Biochemist: The target is a HotDog ACOT-type domain-containing protein from Olsenella, possibly just one domain of it, and the starting design is a 66-residue minibinder.

Target: MLLSRNVAGPHASREAPRPVQPLVTHRFVATGELNHHGTLFGTVMAQWFVEAAFLCAVDTVGDSDSVVFVRLHDMDFVTPVHLGETLRFEAVPLVAGTTSLTVHARARVGERPVTRGFVTFVHVDGQGRPLPHGLRLEPSSDEERSLVREVQSYLGA

Starting design: MEEYKPTTKEERMEKFREAAKERGYDPEEQKKAAEELYERFKGLGFIFLETARVLIKAAAWDEKNQ

In silico complex, binder last:
């Protein structure tokens, strides 16, 4: 899945945007992350999911001190994850408002889907006030357009 | 323009309890769930009710996953 990103500034010296590659992170499941059933806590999975999306948002905006988490939209919990398994998270920036950035992320163990969803972040100044980030995102495939339509149902709330 | 100020512990606990109550937890379970979620997510700074609902869903999934 690839998205195009345009950044415009007063001195428009940047190269044309390239397709966005997913930001990939991995998490190994150890004994401290297991529930009473011996599977990964859903809440740990949610924590890791938000963190993976946050790294994507920081990479996209370019400054970790000016990105705040605002909303975790609904997540799908598809299959349990067991001790010793490694989760692979893939995150992409999907929708950019003026100050907001919504990231799509999904995770799997090998080929087994585990979870997916959307997370919204906002670019802020030193006082926590929303600040335009200057990014524009345009979907470049039918898959990306379908994801944008999906997330709009959450963003309309 | 609205500011994104960090929510207080009390505000987050209330959001988590409200989400748990909506899902049918009794008061003791609401309190327990809220405390656990607060500790796990205290670094995020902002917890809206929509987010709390998703996090309670995550906790509820653990109860059902055998």
């Amino acid at each position: 899945m690839l998205l195009s990103r345009n950044v415009a500034g007063p001195h428009a010296s940047r190269e044309a945007p390239r397709p966005v590659q997913p930001l990939v992170t991995h998490r190994f499941v150890a004994t401290g992350e297991l529930n009473h059933h011996g599977t990964l806590f859903g809440t740990v999975m949610a924590q890791w999911f938000v963190e993976a999306a946050f790294l994507c948002a920081v990479d996209t905006v370019g400054d970790s001190d000016s990105v705040v988490f605002v909303r975790l939209h609904d997540m799908d919990f598809v299959t349990p994850v067991h001790l010793g398994e490694t989760l692979r998270f893939e995150a992409v920036p999907l929708v950019a408002g003026t100050t907001s950035l919504t990231v799509h992320a999904r995770a799997r163990v090998g080929e087994r889907p585990v979870t997916r969803g959307f997370v919204t972040f906002v670019h802020v100044d030193g006082q926590g006030r929303p600040l335009p980030h200057g990014l524009r995102l345009e979907p470049s495939s039918d898959e990306e357009r379908s994801l944008v339509r999906e997330v709009q149902s959450y963003l309309g709330a | 323009m609205e500011e994104y100020k960090p929510t207080t512990k009390e505000e987050r606990m209330e959001k988590f309890r409200e989400a748990a109550k909506e899902r049918g937890y009794d008061p003791e379970e609401q309190k327990k769930a809220a405390e656990e979620l607060y500790e796990r997510f205290k670094g995020l700074g902002f917890i809206f009710l929509e987010t709390a609902r998703v996090l309670i869903k995550a906790a509820a999934w653990d109860e059902k996953n055998q």

Where does the binder sit?

Structural biologist: Across a target helix running through Gly42, Thr43, Ala46 and Gln47, the neighboring strand residues from Val68 to Phe77, and nearby loops. It uses mainly its second and third helices and the loop between them. All the structures are predicted, and the binding verdicts are computed from them rather than measured. Each variant is compared with the baseline, the best design so far.

Biochemist: Is it fair to say that Met1Glu outperforms the baseline?

Structural biologist: No, it is predicted to underperform badly. The binder's N-terminal Met1 rests against target Pro130, and with glutamate there is no reliable pose. A charged side chain may suit that nonpolar ring poorly, though one terminal contact hardly explains so large a loss.

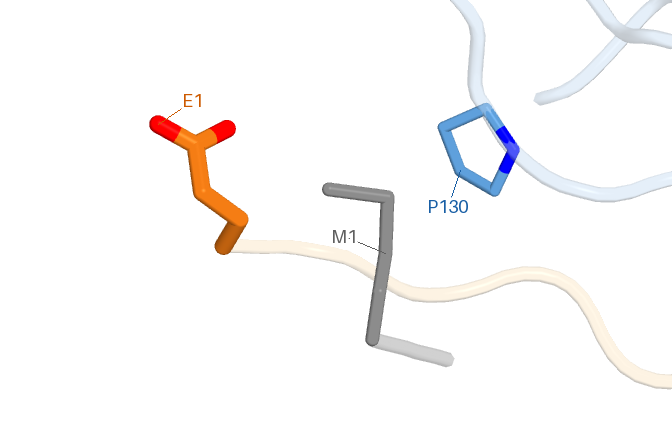
Met1Glu overlaid on the baseline pose near target Pro130, with the old side chain gray, the new one orange and target residues blue. Dashes in these pictures mark polar contacts in a single prediction; a bond that most other predictions lack is treated as absent in the text.

Biochemist: Should Glu50Pro go into affinity maturation?

Structural biologist: No, it seems to undermine predicted binding severely. Glu50, in the binder's third helix, forms a salt bridge with target Arg71 and a hydrogen bond to His73. The variant cannot be placed with confidence. Proline offers neither interaction and lacks a backbone NH, so it may also disturb the helix.

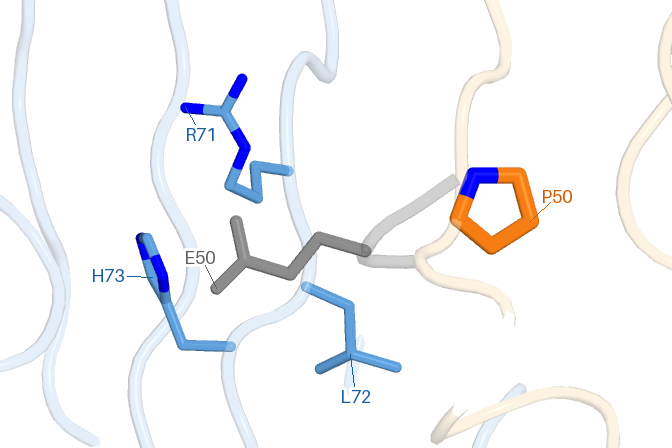
Glu50Pro overlaid on the baseline pose, with target Arg71, Leu72 and His73.

Biochemist: Does Asn65Tyr bind less or more avidly?

Structural biologist: Much less avidly, by prediction. Asn65, in the binder's C-terminal tail, lies against target Pro80, whereas the tyrosine variant finds no dependable arrangement on the target. The ring may be too bulky here, but the contacts don't establish that.

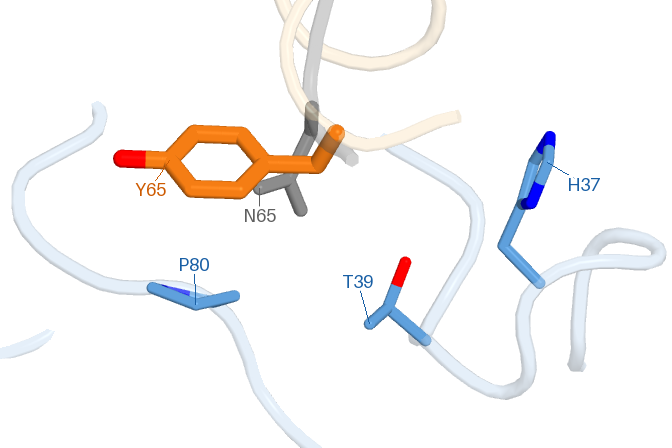
Asn65Tyr with target His37, Thr39 and Pro80.

Biochemist: Is Asp26Thr expected to enhance or reduce affinity?

Structural biologist: It is expected to enhance it, and this variant becomes the baseline. Position 26 is in a binder loop, where neither residue makes steady contact with the target. Elsewhere, binder Thr51 now nestles against target Leu72. The effect is presumably indirect, perhaps through the binder's shape or charge.

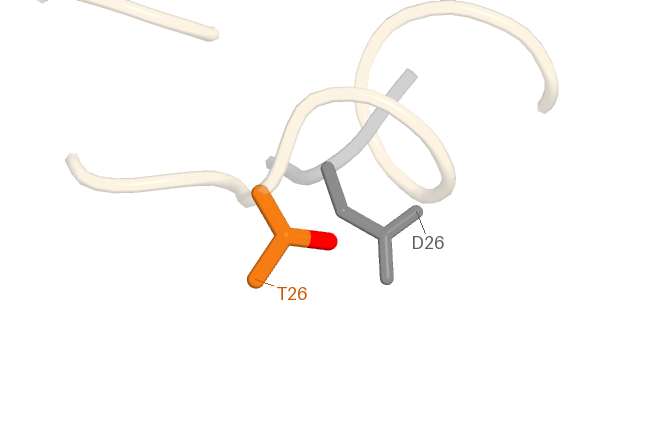
Asp26Thr, with no target residue close enough to be drawn.

Biochemist: With Thr26 carried forward, in what direction, if any, would Ala58Phe move binding?

Structural biologist: Sharply downward in the prediction. Ala58, on the binder's third helix, tucks against target Gly42, Thr43 and Phe77. With phenylalanine, no convincing complex emerges. A methyl group lets the helix approach closely, and there is probably no room for an aromatic ring.

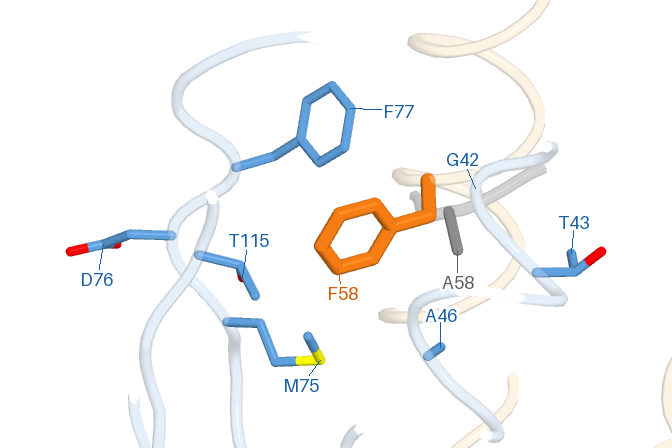
Ala58Phe among target residues including Gly42, Thr43, Ala46 and Phe77.

Biochemist: What's the likely effect of Phe46Lys?

Structural biologist: A large loss in predicted binding. Phe46, in the loop between the binder's second and third helices, covers target Val68. The lysine variant has no well-defined pose. I infer that this hydrophobic patch on the strand is better served by a nonpolar ring than by a flexible, charged chain.

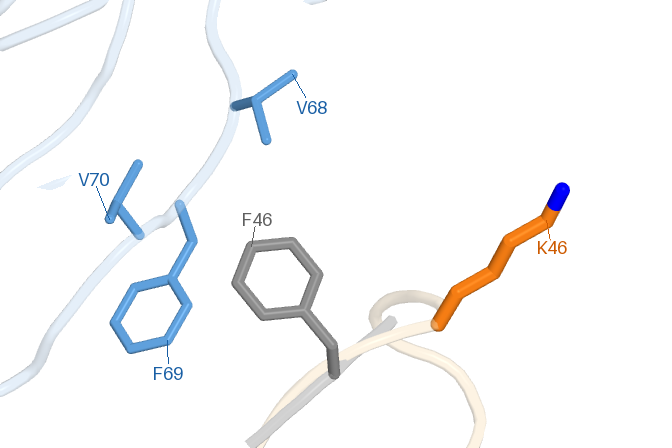
Phe46Lys overlaid on the baseline pose, with target Val68, Phe69 and Val70.

Biochemist: Would I be correct that Asp62Met beats the baseline?

Structural biologist: No, it is computed to fall far short. Asp62, late in the binder's third helix, touches the target's Phe41 and hydrogen-bonds to the backbone of Gly42. Methionine leaves the docking uncertain. Its thioether is a poor hydrogen-bond acceptor, so a polar anchor is probably lost.

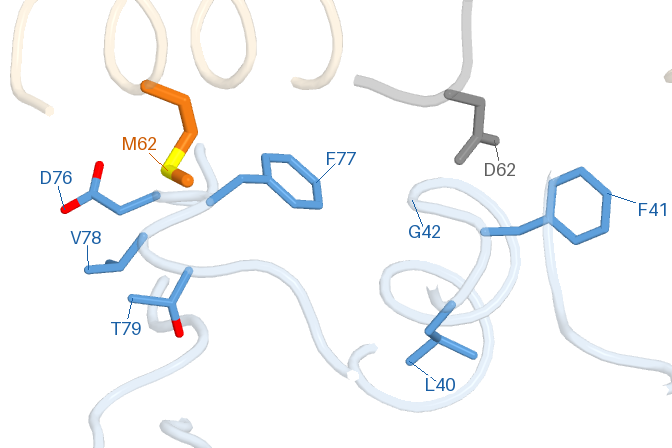
Asp62Met overlaid on the baseline pose, near target Leu40, Phe41, Gly42 and Phe77.

Biochemist: Does Thr51Tyr belong in a maturation round?

Structural biologist: No, modelled binding is much weaker. Thr51, on the binder's third helix, contacts target Phe69 and Leu72 and hydrogen-bonds to the Leu72 backbone. Tyrosine keeps both contacts and reaches Val50, but loses that bond.

New interactions appear further along, including a salt bridge from binder Lys57 to target Asp76. However, binder Leu37 and Arg40 lose their packing against target Thr43, and Arg40 its bond to Gln47. The ring seems to gain contacts at the expense of the original fit.

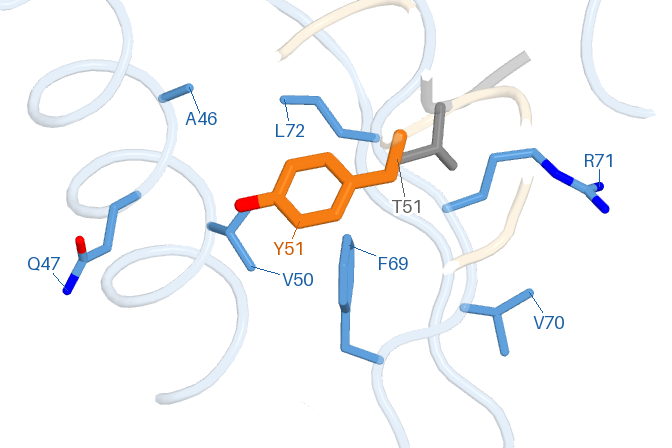
Thr51Tyr with target residues including Val50, Phe69 and Leu72.

Biochemist: And Phe41Glu, on the binder: less avid or more?

Structural biologist: Far less avid, according to the prediction. The binder's Phe41 projects from its second helix onto target Thr43, Ala46 and Gln47, while glutamate makes no lasting contact. Binder Arg40 also loses its bond to Gln47, and Thr51 its contact with target Phe69. New packing elsewhere, such as binder Leu44 on target Val50, apparently cannot replace a broad ring lying on the target helix.

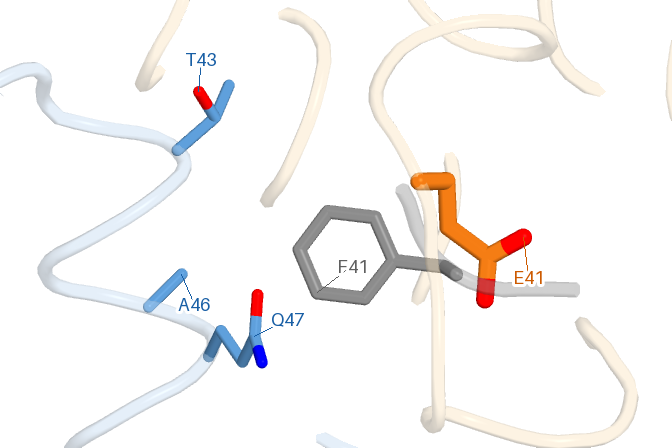
Phe41Glu with target Thr43, Ala46 and Gln47.

Biochemist: Should we expect Arg40His to raise or lower affinity?

Structural biologist: We should expect it to lower affinity greatly. Arg40, on the binder's second helix, lies along target Thr43 and hydrogen-bonds to both Thr43 and Gln47. The histidine variant has no trustworthy placement. Being shorter, with fewer hydrogen-bond donors, histidine probably cannot bridge the two.

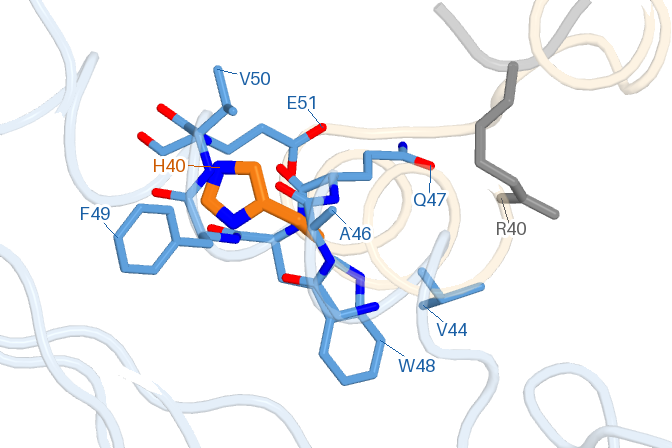
Arg40His overlaid on the baseline pose, with target residues including Val44, Ala46 and Gln47.

Biochemist: Which way, if at all, would Thr51Trp shift binding?

Structural biologist: Steeply down, as modelled. Like threonine, tryptophan touches target Phe69 and Leu72, but the hydrogen bond to the Leu72 backbone disappears, as does binder Glu50's bond to target His73. Both aromatic replacements lose that backbone bond, which suggests a need for a small side chain with a hydroxyl close to the helix.

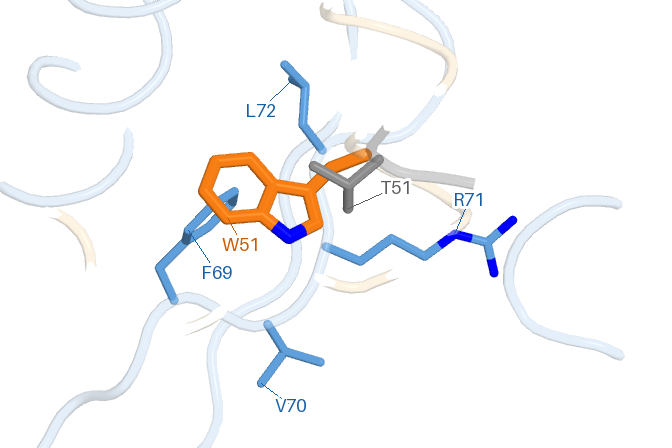
Thr51Trp with target Phe69, Val70, Arg71 and Leu72.

Biochemist: What is Asp62Val likely to do?

Structural biologist: It is likely to cost a great deal of predicted binding. Aspartate's contact with target Phe41 and bond to the Gly42 backbone give way to an unresolved pose. Valine is compact and methionine long, yet both fare poorly, pointing to the missing carboxylate more than to size.

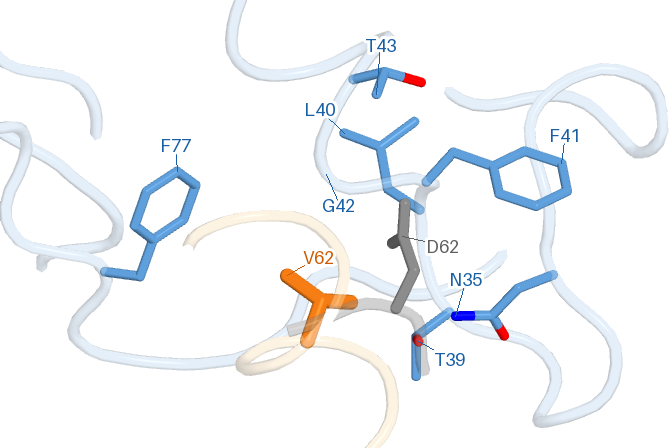
Asp62Val with target residues including Asn35, Phe41 and Gly42.

Biochemist: Is it correct that Val54Glu outperforms the baseline?

Structural biologist: No, its predicted binding is far poorer. Val54, midway along the binder's third helix, sits against target Leu72, Asp74 and Met75. Glutamate keeps the Leu72 contact and hydrogen-bonds to the Met75 backbone, but binder Lys57 loses its salt bridge to Asp74. Binder Phe41 also leaves target Thr43, and Thr51 leaves Leu72. A longer, charged side chain probably spoils a snug fit, and Asp74 may repel it.

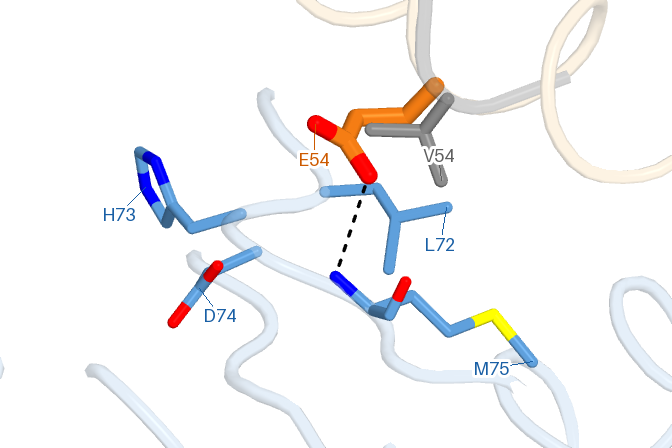
Val54Glu with target Leu72, His73, Asp74 and Met75.

Biochemist: Should Phe41Leu be taken into maturation?

Structural biologist: No, it appears very damaging to computed binding. Where the binder's phenylalanine spans target Thr43, Ala46 and Gln47, leucine yields no credible pose. Hydrophobicity alone is apparently insufficient, and the ring's breadth or flatness may be what counts.

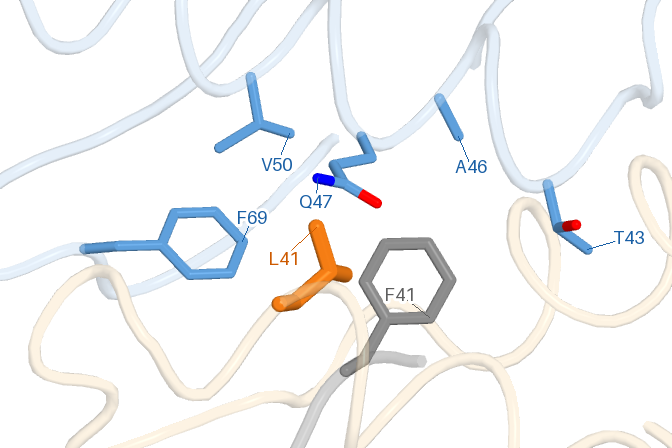
Phe41Leu with target residues including Thr43, Ala46 and Gln47.

Biochemist: Does Val54Arg bind more avidly or less?

Structural biologist: Much less avidly in the model. Arginine trades valine's contacts with target Asp74 and Met75 for His73, stays on Leu72 and hydrogen-bonds to its backbone. The whole binder shifts. Its Leu44 gains a backbone hydrogen bond with target Phe69, but Glu50 loses the salt bridge to Arg71, and binder Arg40 and Phe41 each lose an interaction with target Thr43. With either charge predicted to hurt, this position seems to need something compact and nonpolar.

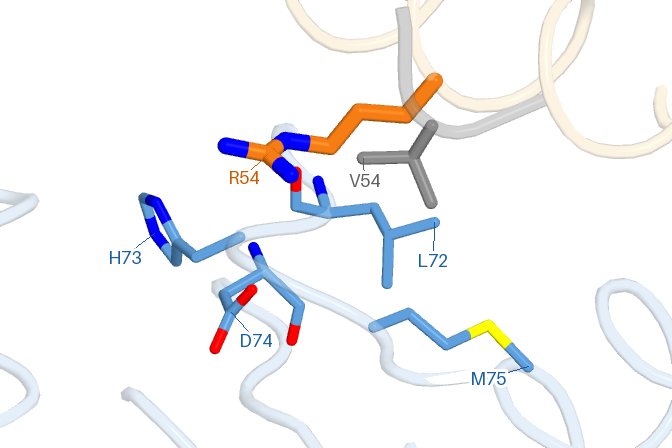
Val54Arg with target Leu72, His73, Asp74 and Met75.

Biochemist: Is Phe41Trp expected to be affinity-enhancing or affinity-reducing?

Structural biologist: It is expected to be neither, so the baseline keeps phenylalanine. Tryptophan holds on to target Ala46 and Gln47 but not Thr43, and binder Arg40 loses its bond to Gln47. Set beside glutamate and leucine, this suggests that an aromatic face is the important feature, with no benefit from a larger one.

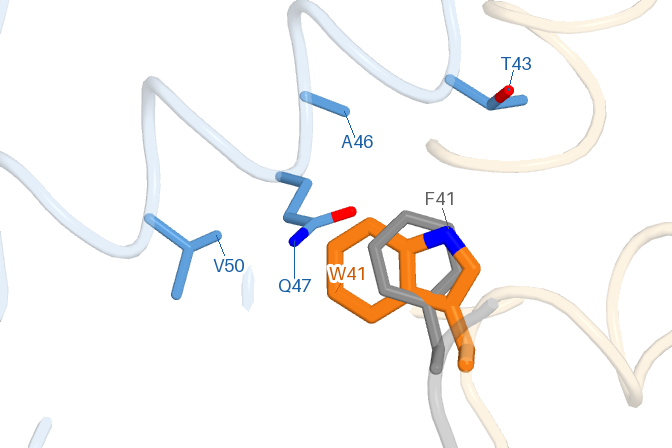
Phe41Trp with target Thr43, Ala46, Gln47 and Val50.

Biochemist: In what direction, if any, would Trp61Tyr move binding?

Structural biologist: Upward, by prediction, making this the new baseline. Trp61, near the end of the binder's third helix, touches target Phe77, Thr79 and Pro80, while tyrosine keeps only Phe77. The smaller ring may let the helix settle more comfortably, but the contacts alone don't explain the gain.

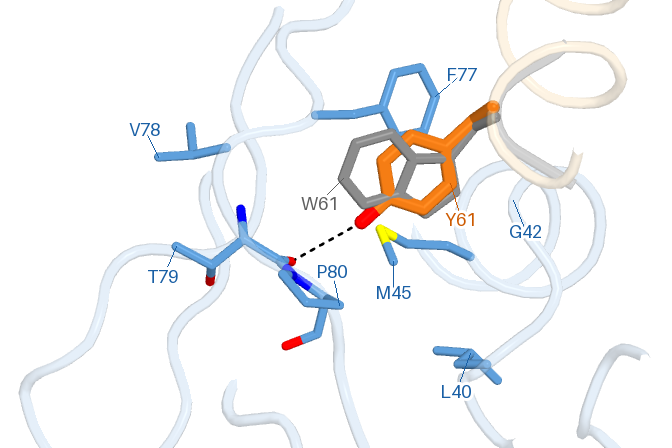
Trp61Tyr with target residues including Phe77, Thr79 and Pro80.

Biochemist: Which design is best overall?

Structural biologist: Asp26Thr+Trp61Tyr, which has a confidently modelled interface and is predicted to bind far better than the starting design.

Final design: MEEYKPTTKEERMEKFREAAKERGYTPEEQKKAAEELYERFKGLGFIFLETARVLIKAAAYDEKNQ

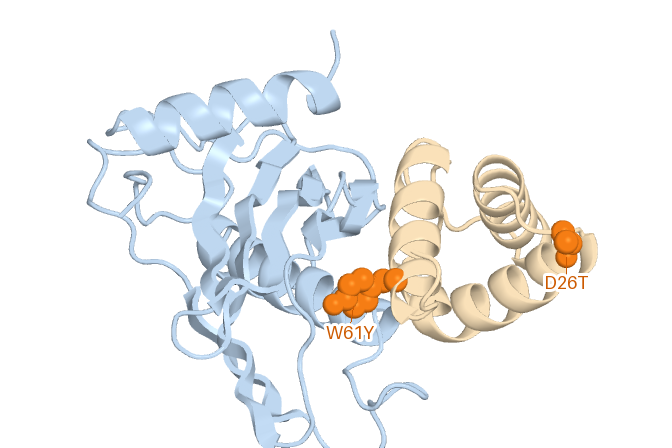
The whole final complex, with the target pale blue, the binder pale orange and the side chains that differ from the start as orange spheres.

Biochemist: So what does this target want from a binder?

Structural biologist: Along the target helix, the predictions favor an aromatic residue at binder position 41, over Ala46 and Gln47, with a long hydrogen-bond donor, Arg40, beside it. They favor nonpolar cover for target Val68 and Val70, supplied by binder Phe46. Binder Tyr4 and Phe48 add to that cover, though neither is varied here.

On the binder's third helix, they favor small side chains where the fit is close: Thr51 bonding to the target's Leu72 backbone, Val54 against Leu72 and Met75, and Ala58 against Gly42 and Phe77. Polar anchors flank these. Binder Glu50 pairs with target Arg71, the unvaried Lys57 with Asp74, and Asp62 with Asn35 and the Gly42 backbone. Tyrosine is preferred to tryptophan at binder position 61, and threonine to aspartate at 26, away from the interface.

The predictions argue against large rings at binder positions 51, 58 and 65, charges at 41, 46 and 54, glutamate at 1 and proline at 50. They also disfavor shrinking Arg40 or Phe41 and making Asp62 nonpolar. On this surface, preserving the close fit and its polar anchors seems to matter more than adding contacts.